Scientist: The target is Rubrerythrin-1 from Bacillota, with this sequence: MGDTAQNLLHAAEGENYEWTDMYATFAKEAEEEGFTELAYRFRAVAEIEKSHEERYRKLLKNVEMQAVFEKAEETMWECRNCGHLVMGKKAPQVCPVCLHAGAYFEVRSENY

The starting design is a 73-residue minibinder: SEKEIFVRFGRKLLRTVQRYARRAGPHGKRQIVKAARFLLDYLREMLARFGDHDDAPLREVIRRVARLIRRLS

Here is the predicted structure of the unmutated complex.
Amino acid sequence: MGDTAQNLLHAAEGENYEWTDMYATFAKEAEEEGFTELAYRFRAVAEIEKSHEERYRKLLKNVEMQAVFEKAEETMWECRNCGHLVMGKKAPQVCPVCLHAGAYFEVRSENY
Amino acid sequence: SEKEIFVRFGRKLLRTVQRYARRAGPHGKRQIVKAARFLLDYLREMLARFGDHDDAPLREVIRRVARLIRRLS
Repeated sequence: MGDTAQNLLHAAEGENYEWTDMYATFAKEAEEEGFTELAYRFRAVAEIEKSHEERYRKLLKNVEMQAVFEKAEETMWECRNCGHLVMGKKAPQVCPVCLHAGAYFEVRSENY
Repeated sequence: SEKEIFVRFGRKLLRTVQRYARRAGPHGKRQIVKAARFLLDYLREMLARFGDHDDAPLREVIRRVARLIRRLS
């Protein structure tokens, strides 16, 4: 869990660095030299890196959601829609009361 | 000439890539390699379009970018 999430988070941080600073610098330098077409191409590459960041963020979110639904020890789950409480090692796939998907369950925390 | 402008610009971009590379960890180096490959492709396209018997400066910039990619890979 931690290694995979850390790797995905680290990759997202690297993509942010490229998107927000380096490629913008390249496009600015190209425009300053009169290379409008090249500046457009650098901006196109920046969009590609933005897409990679969005994909990495989705993967990281899925890993985090998997960890939320599957606890190693039994815990109390609460449906965010109707408040139904279920004890288990993982969130139910469907709330038996309101029939909402398992993503509506969250761990009932005692240390807010 | 256009070739001279391309060489000047290529050197400028190479210096920018090198500046970011000095502080990069492993993930940053991979992203910098992506940028350097884009620059290499651009310079090779310019050589193909505008190359003649007097294109040694452009070929030198291309060699430097390729060397940088090998060092960071």

Colleague: All structures and binding outcomes here are computed predictions, with nothing measured in an experiment.

Scientist: Would swapping I5V into the binder disrupt binding to the target?

Colleague: No, predicted binding looks undisturbed. Ile5, in the binder's first helix, rests against Phe35 in a target loop, and the smaller valine still reaches that ring. The starting design remains the template, the best design so far, on which each swap is made.

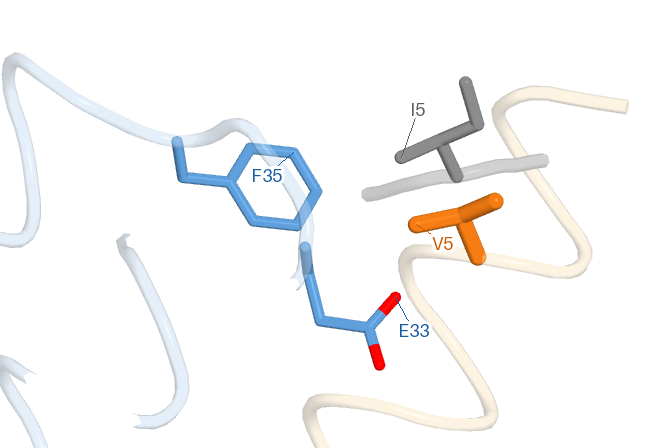
The I5V swap beside target Glu33 and Phe35, with the old side chain gray, the new one orange and target residues blue. Dashes in these pictures mark polar contacts in a single prediction; the text goes by what most predictions agree on, which may be fewer bonds.

Scientist: Does a variant with F9I and Q31D retain, exceed or fall short of the template's binding?

Colleague: It is predicted to fall short. Binder Phe9, in the first helix, nestles among target Ala30, Glu33, Phe35 and Leu38, while Gln31, in the second, only grazes target Met22, Tyr23 and Glu49. The variant cannot be placed reliably, so its contacts are unknown. Losing the ring could loosen the packing, and aspartate could repel Glu49, but the blame cannot be assigned to either swap.

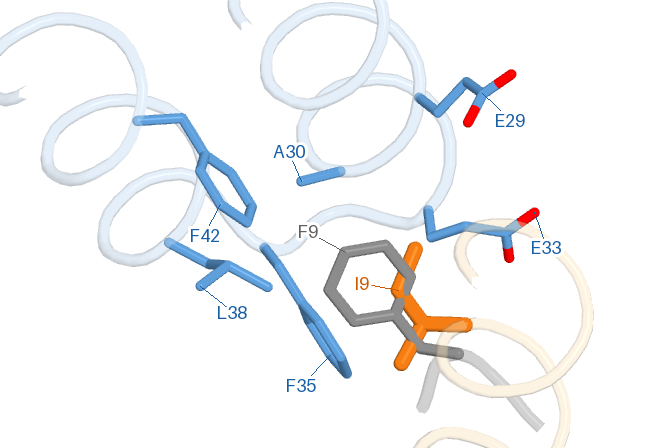
The F9I swap among target Ala30, Glu33, Phe35 and Leu38.

Scientist: Does Q31M strengthen or weaken the complex?

Colleague: It does neither in the predictions. Where glutamine made only glancing contact, methionine lies against target Trp19 and Glu49, with a backbone hydrogen bond to target Tyr23. Binder Tyr20 also picks up target Glu18. The fuller contact brings no clear advantage, and the template stays.

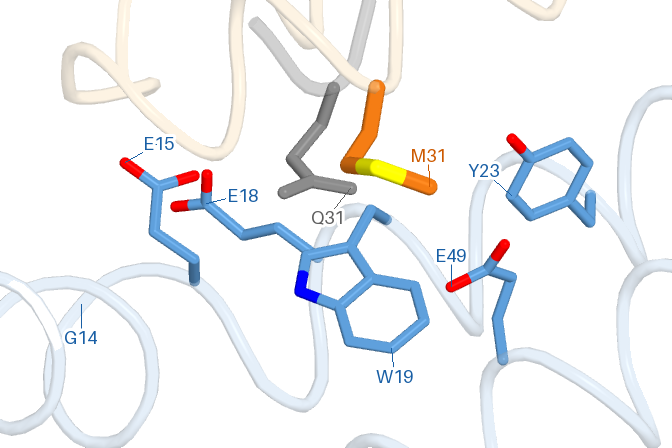
The Q31M swap near target Trp19, Tyr23 and Glu49.

Scientist: What happens to affinity when K12H is introduced?

Colleague: Predicted affinity holds steady, though with some doubt. Lys12, in the binder's first helix, leans on target Glu29 and forms salt bridges with Glu32 and Glu33. Histidine is shorter and mostly uncharged, but the variant's placement is too uncertain to show what replaces those contacts. The template keeps lysine.

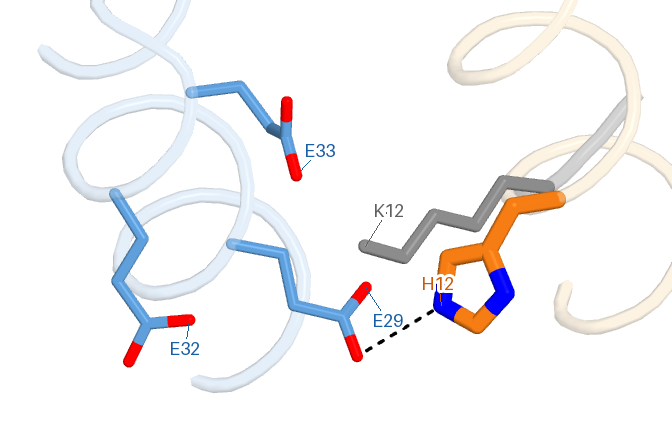
The K12H swap beside target Glu29, Glu32 and Glu33.

Scientist: Is a variant with I5R and V17M worse at binding than the template?

Colleague: No, it is predicted to be better. Binder Arg5 keeps isoleucine's contact with target Phe35 and adds a hydrogen bond to the backbone of target Glu33. Farther along the first helix, Met17 sits on target Phe26, as valine did. Binder Thr16 also gains packing against target Glu29, and binder Gln31 gains hydrogen bonds to target Tyr23. Arginine's long stem and polar tip plausibly suit a spot with both a ring and exposed oxygens, but neither swap is tested alone. Both enter the template.

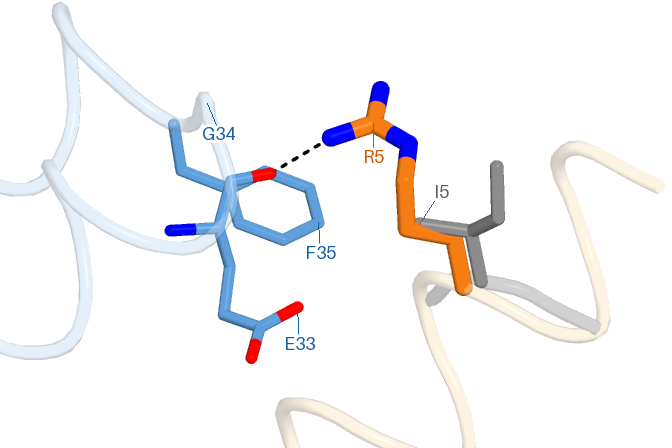
The I5R swap near target Glu33, Gly34 and Phe35, with the old binder laid onto the new pose.

Scientist: Would F9R disrupt binding?

Colleague: Yes, binding is predicted to suffer. Binder Phe9 fits against target Ala30, Glu33, Phe35 and Leu38, and no trustworthy arrangement emerges with arginine. A likely reason is that this largely nonpolar patch accommodates a charge poorly, even with a glutamate beside it. Phe9 stays.

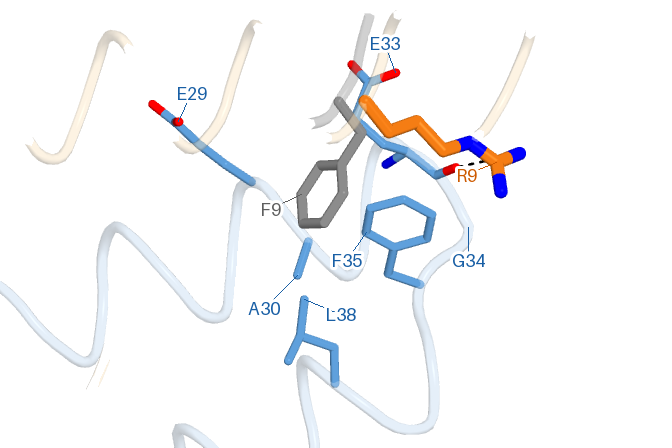
The F9R swap among target Ala30, Glu33, Phe35 and Leu38.

Scientist: Does F38V retain, exceed or fall short of the template's binding?

Colleague: It exceeds it by a large predicted margin. In the template, Phe38 of the binder's second helix contacts target Phe42, whereas valine meets both Arg41 and Phe42. Elsewhere, binder Arg5 gains a salt bridge to target Glu33, and binder Lys34 and Tyr42 settle against target Glu49 and Glu37, respectively. There are losses too: binder Arg5 leaves target Phe35, binder Phe9 leaves target Leu38, and binder Arg8 gives up its bridge to Glu33. Such widespread changes suggest that a compact side chain lets the helices seat better. Val38 joins the template.

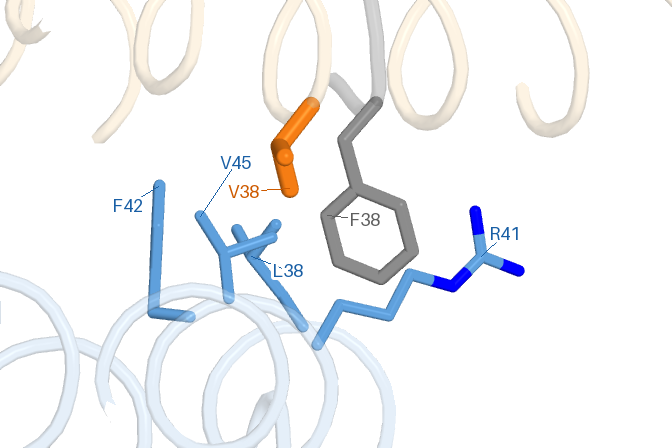
The F38V swap facing target Leu38, Arg41, Phe42 and Val45.

Scientist: Does K34A strengthen or weaken the complex?

Colleague: Neither, as modelled. Lys34, in the binder's second helix, lies along target Glu49 and pairs with its charge, while alanine merely brushes target Tyr23 and Val45. New packing may compensate, with binder Phe9, Ala35 and Val38 reaching target Leu38, Met22 and Val45, respectively. The salt bridge looks dispensable, but the template is unchanged.

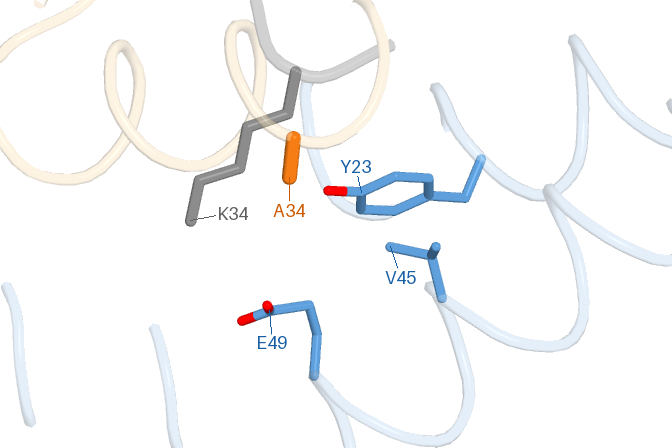
The K34A swap near target Tyr23, Val45 and Glu49.

Scientist: What happens to affinity with R23K?

Colleague: Computed affinity holds steady. Arg23, in the binder's first helix, hardly reaches target Glu18, and lysine makes no lasting contact, so there is probably little to lose. Binder Tyr20 gains contact with target Phe26, but the swap is not kept.

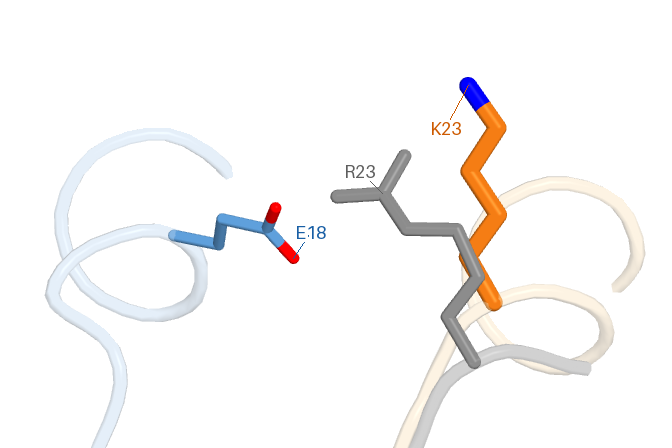
The R23K swap near target Glu18.

Scientist: Is a variant with H27F and K34R a worse binder than the template?

Colleague: No, it is predicted to be equivalent. His27, in the binder's second helix, touches target Glu15 and hydrogen-bonds to Trp19. Phenylalanine cannot make that bond and instead lies against target His10 and Trp19. Binder Arg34 preserves lysine's packing and salt bridge with target Glu49, and binder Phe9 regains target Leu38. It looks like an even trade, and neither swap is carried forward.

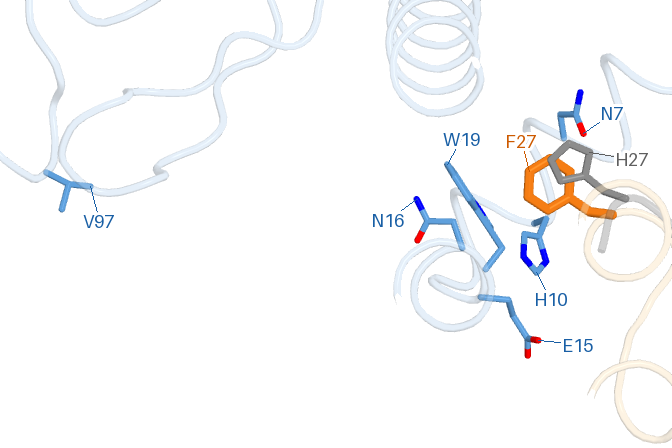
The H27F swap beside target His10, Glu15 and Trp19.

Scientist: Would R5Y together with E45W disrupt binding?

Colleague: Yes, predicted binding is weaker. Binder Tyr5 keeps the hydrogen bond to the backbone of target Glu33 and rests on Glu33 and Phe35, but loses arginine's salt bridge. In the binder's second helix, Glu45 pairs with target Arg41, whereas tryptophan finds no stable partner. Binder Phe9, Met17 and Tyr20 gain some packing, which may be too little to repay the lost charge pairs. This step cannot separate the swaps, and both are dropped.

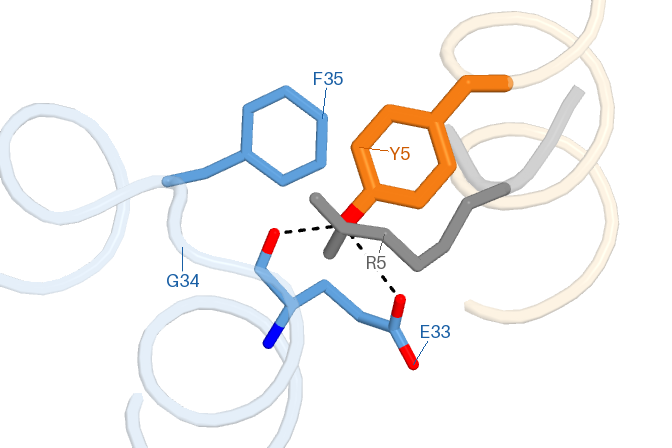
The R5Y swap beside target Glu33, Gly34 and Phe35.

Scientist: With L13M and L39G, does binding match, exceed or fall short of the template's?

Colleague: It is expected to match it. Leu13, in the binder's first helix, spans target Phe26 and Phe42, while methionine keeps only Phe26. Position 39, in the second helix, skims target Leu38 and Phe42 as either leucine or glycine. Among other shifts, binder Arg5 trades its salt bridge for packing against target Glu33 and Phe35, and binder Tyr42 leaves target Glu37. The contacts do not explain why this evens out. Both leucines stay.

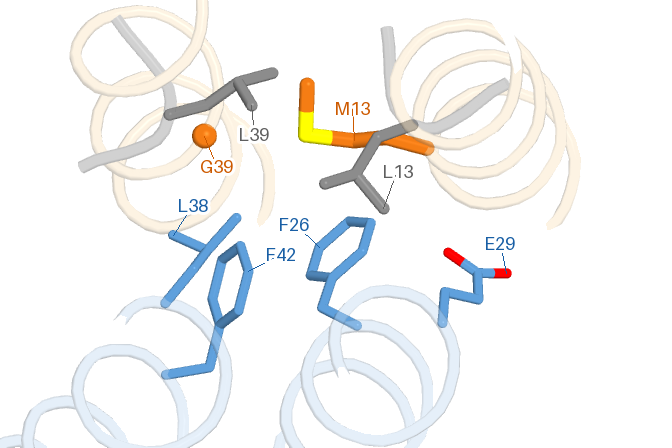
The L13M and L39G swaps with target Phe26, Glu29, Leu38 and Phe42.

Scientist: Does H27Y strengthen or weaken the complex?

Colleague: It is predicted to do neither. Tyrosine gives up histidine's contact with target Glu15 and replaces the hydrogen bond to target Trp19 with packing. Binder Phe9 and Tyr20 also reach target Leu38 and Phe26, respectively. Different rings seem acceptable beside Trp19, and the template keeps His27.

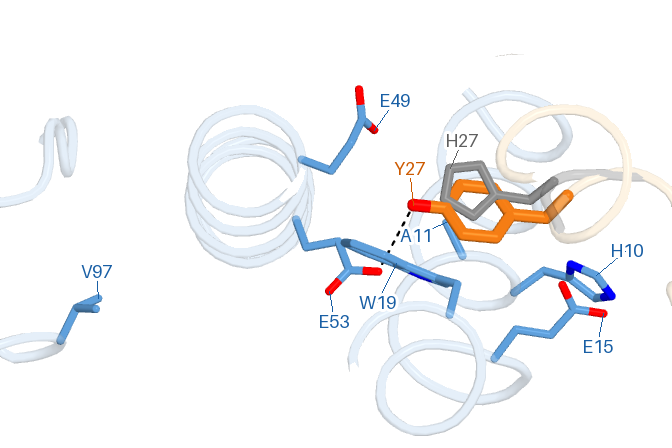
The H27Y swap near target His10, Glu15 and Trp19.

Scientist: What does R23Q do to affinity?

Colleague: Modelled affinity stays level. Glutamine loses arginine's faint touch on target Glu18, and binder Tyr20 again meets target Phe26. This template appears not to need a positive charge at position 23, and it stays as it is.

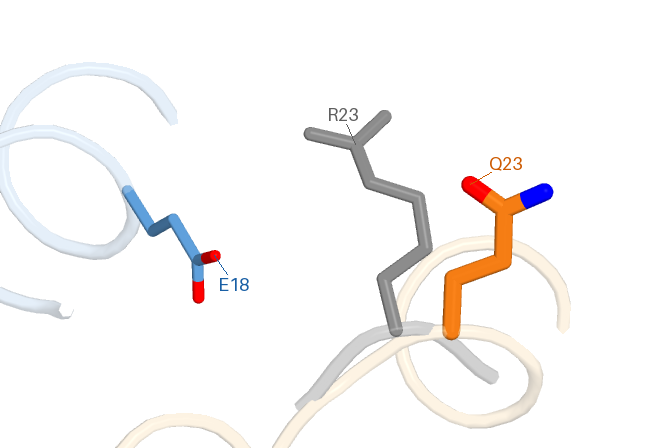
The R23Q swap near target Glu18.

Scientist: Is the L13I variant worse at binding than the template?

Colleague: No, the predictions put them level. Isoleucine keeps leucine's hold on target Phe26 but exchanges target Phe42 for Glu29, while binder Phe9 recovers target Leu38. Leucine, methionine and isoleucine all cover Phe26, which may be this position's main job. Leu13 remains.

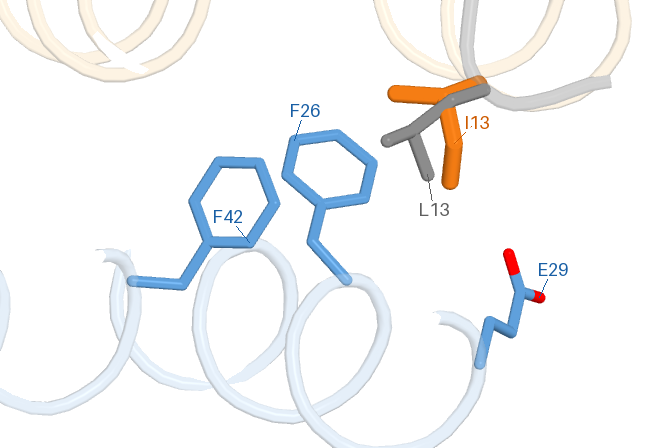
The L13I swap among target Phe26, Glu29 and Phe42.

Scientist: Would F9L disrupt binding?

Colleague: No, computed binding looks intact. Leucine keeps phenylalanine's contacts with target Ala30, Glu33 and Phe35, and loses target Glu29, which binder Lys12 now leans on. Binder Arg8 takes over the Glu33 salt bridge from binder Arg5, which returns to Phe35. A ring therefore seems optional if a suitably shaped nonpolar side chain fills the space. The template keeps Phe9.

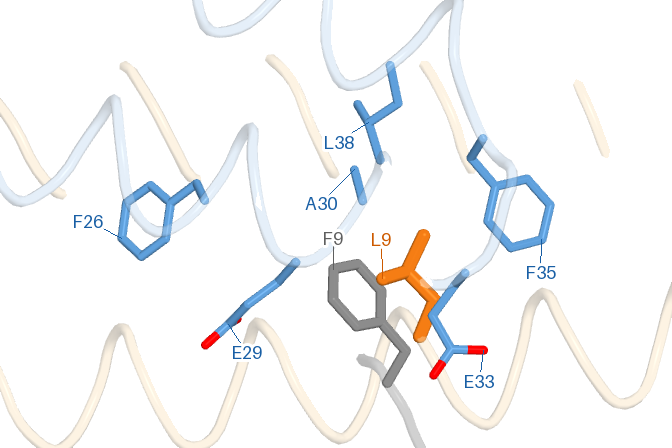
The F9L swap among target Glu29, Ala30, Glu33 and Phe35.

Scientist: Does R23Y retain, exceed or fall short of the template's binding?

Colleague: It retains it, by prediction. Arginine's contact with target Glu18 is marginal, and tyrosine finds no consistent partner. Binder Arg5 and Phe9 gain target Phe35 and Leu38, respectively, while binder Tyr42 loses target Glu37. Position 23 seems too peripheral for a ring to help, and the swap is set aside.

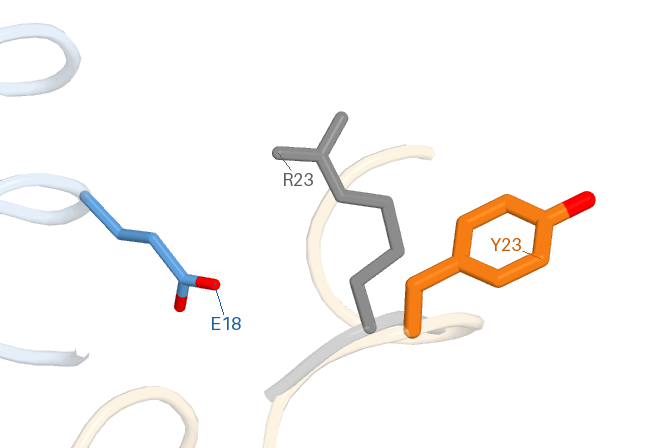
The R23Y swap near target Glu18.

Scientist: Does Y20R strengthen or weaken the complex?

Colleague: It strengthens the modelled complex. Tyr20, in the binder's first helix, rests on target Glu18 and Met22. Arginine keeps the Met22 contact, forms salt bridges with target Glu18 and Asp21, and hydrogen-bonds to the Glu18 backbone. Binder Ala35 also shifts from target Tyr23 to Met22, and binder Phe9 regains target Leu38. The gain probably comes from matching an acidic patch with a positive tip while the stem still packs. Arg20 enters the template.

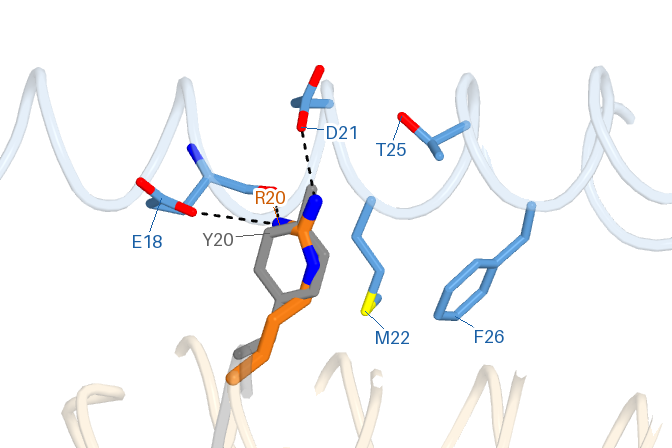
The Y20R swap facing target Glu18, Asp21 and Met22.

Scientist: What happens to affinity when F9L is made in this template?

Colleague: Predicted affinity holds steady. Leucine keeps phenylalanine's contacts with target Glu29, Ala30, Glu33 and Phe35, but misses Leu38. Binder Glu2 reaches Phe35, binder Lys12 leans on Glu29, and the Glu33 salt bridge again passes from binder Arg5 to Arg8. These neighbours may make up for the smaller side chain. Phe9 stays.

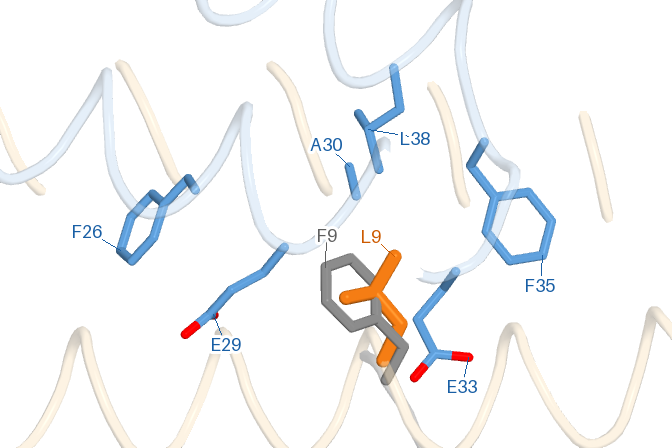
The F9L swap with target Glu29, Ala30, Glu33, Phe35 and Leu38.

Scientist: Which design is best overall?

Colleague: The one carrying I5R, V17M, Y20R and F38V, which is predicted to bind far better than the start and has a confidently modelled interface. Its sequence is: SEKERFVRFGRKLLRTMQRRARRAGPHGKRQIVKAARVLLDYLREMLARFGDHDDAPLREVIRRVARLIRRLS

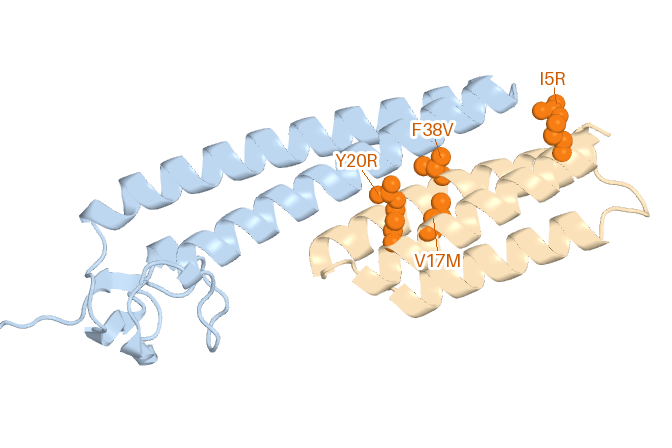
The whole final complex, with the target pale blue, the binder pale orange and the side chains that differ from the start as orange spheres.

Scientist: What does this target want from a binder?

Colleague: The predictions favor a nonpolar centre bordered by complementary charges. Binder positions 9, 13 and 17 cover the target surface around Phe26, Ala30, Phe35, Leu38 and Phe42. Phenylalanine or leucine serves at 9, leucine or isoleucine at 13, and methionine fits at 17. At binder position 38, facing target Arg41 and Phe42, compact valine is strongly preferred to phenylalanine.

Around that centre, they favor binder Arg20 against target Glu18 and Asp21. Binder Arg5 beside target Glu33 and binder Glu45 beside target Arg41 also look useful, though that evidence comes from paired swaps. Binder positions 23, 27 and 34 tolerate the alternatives tried. The things to avoid are arginine at 9, a bulky ring at 38, F9I combined with Q31D, and trading the charges at 5 and 45 together for aromatic rings.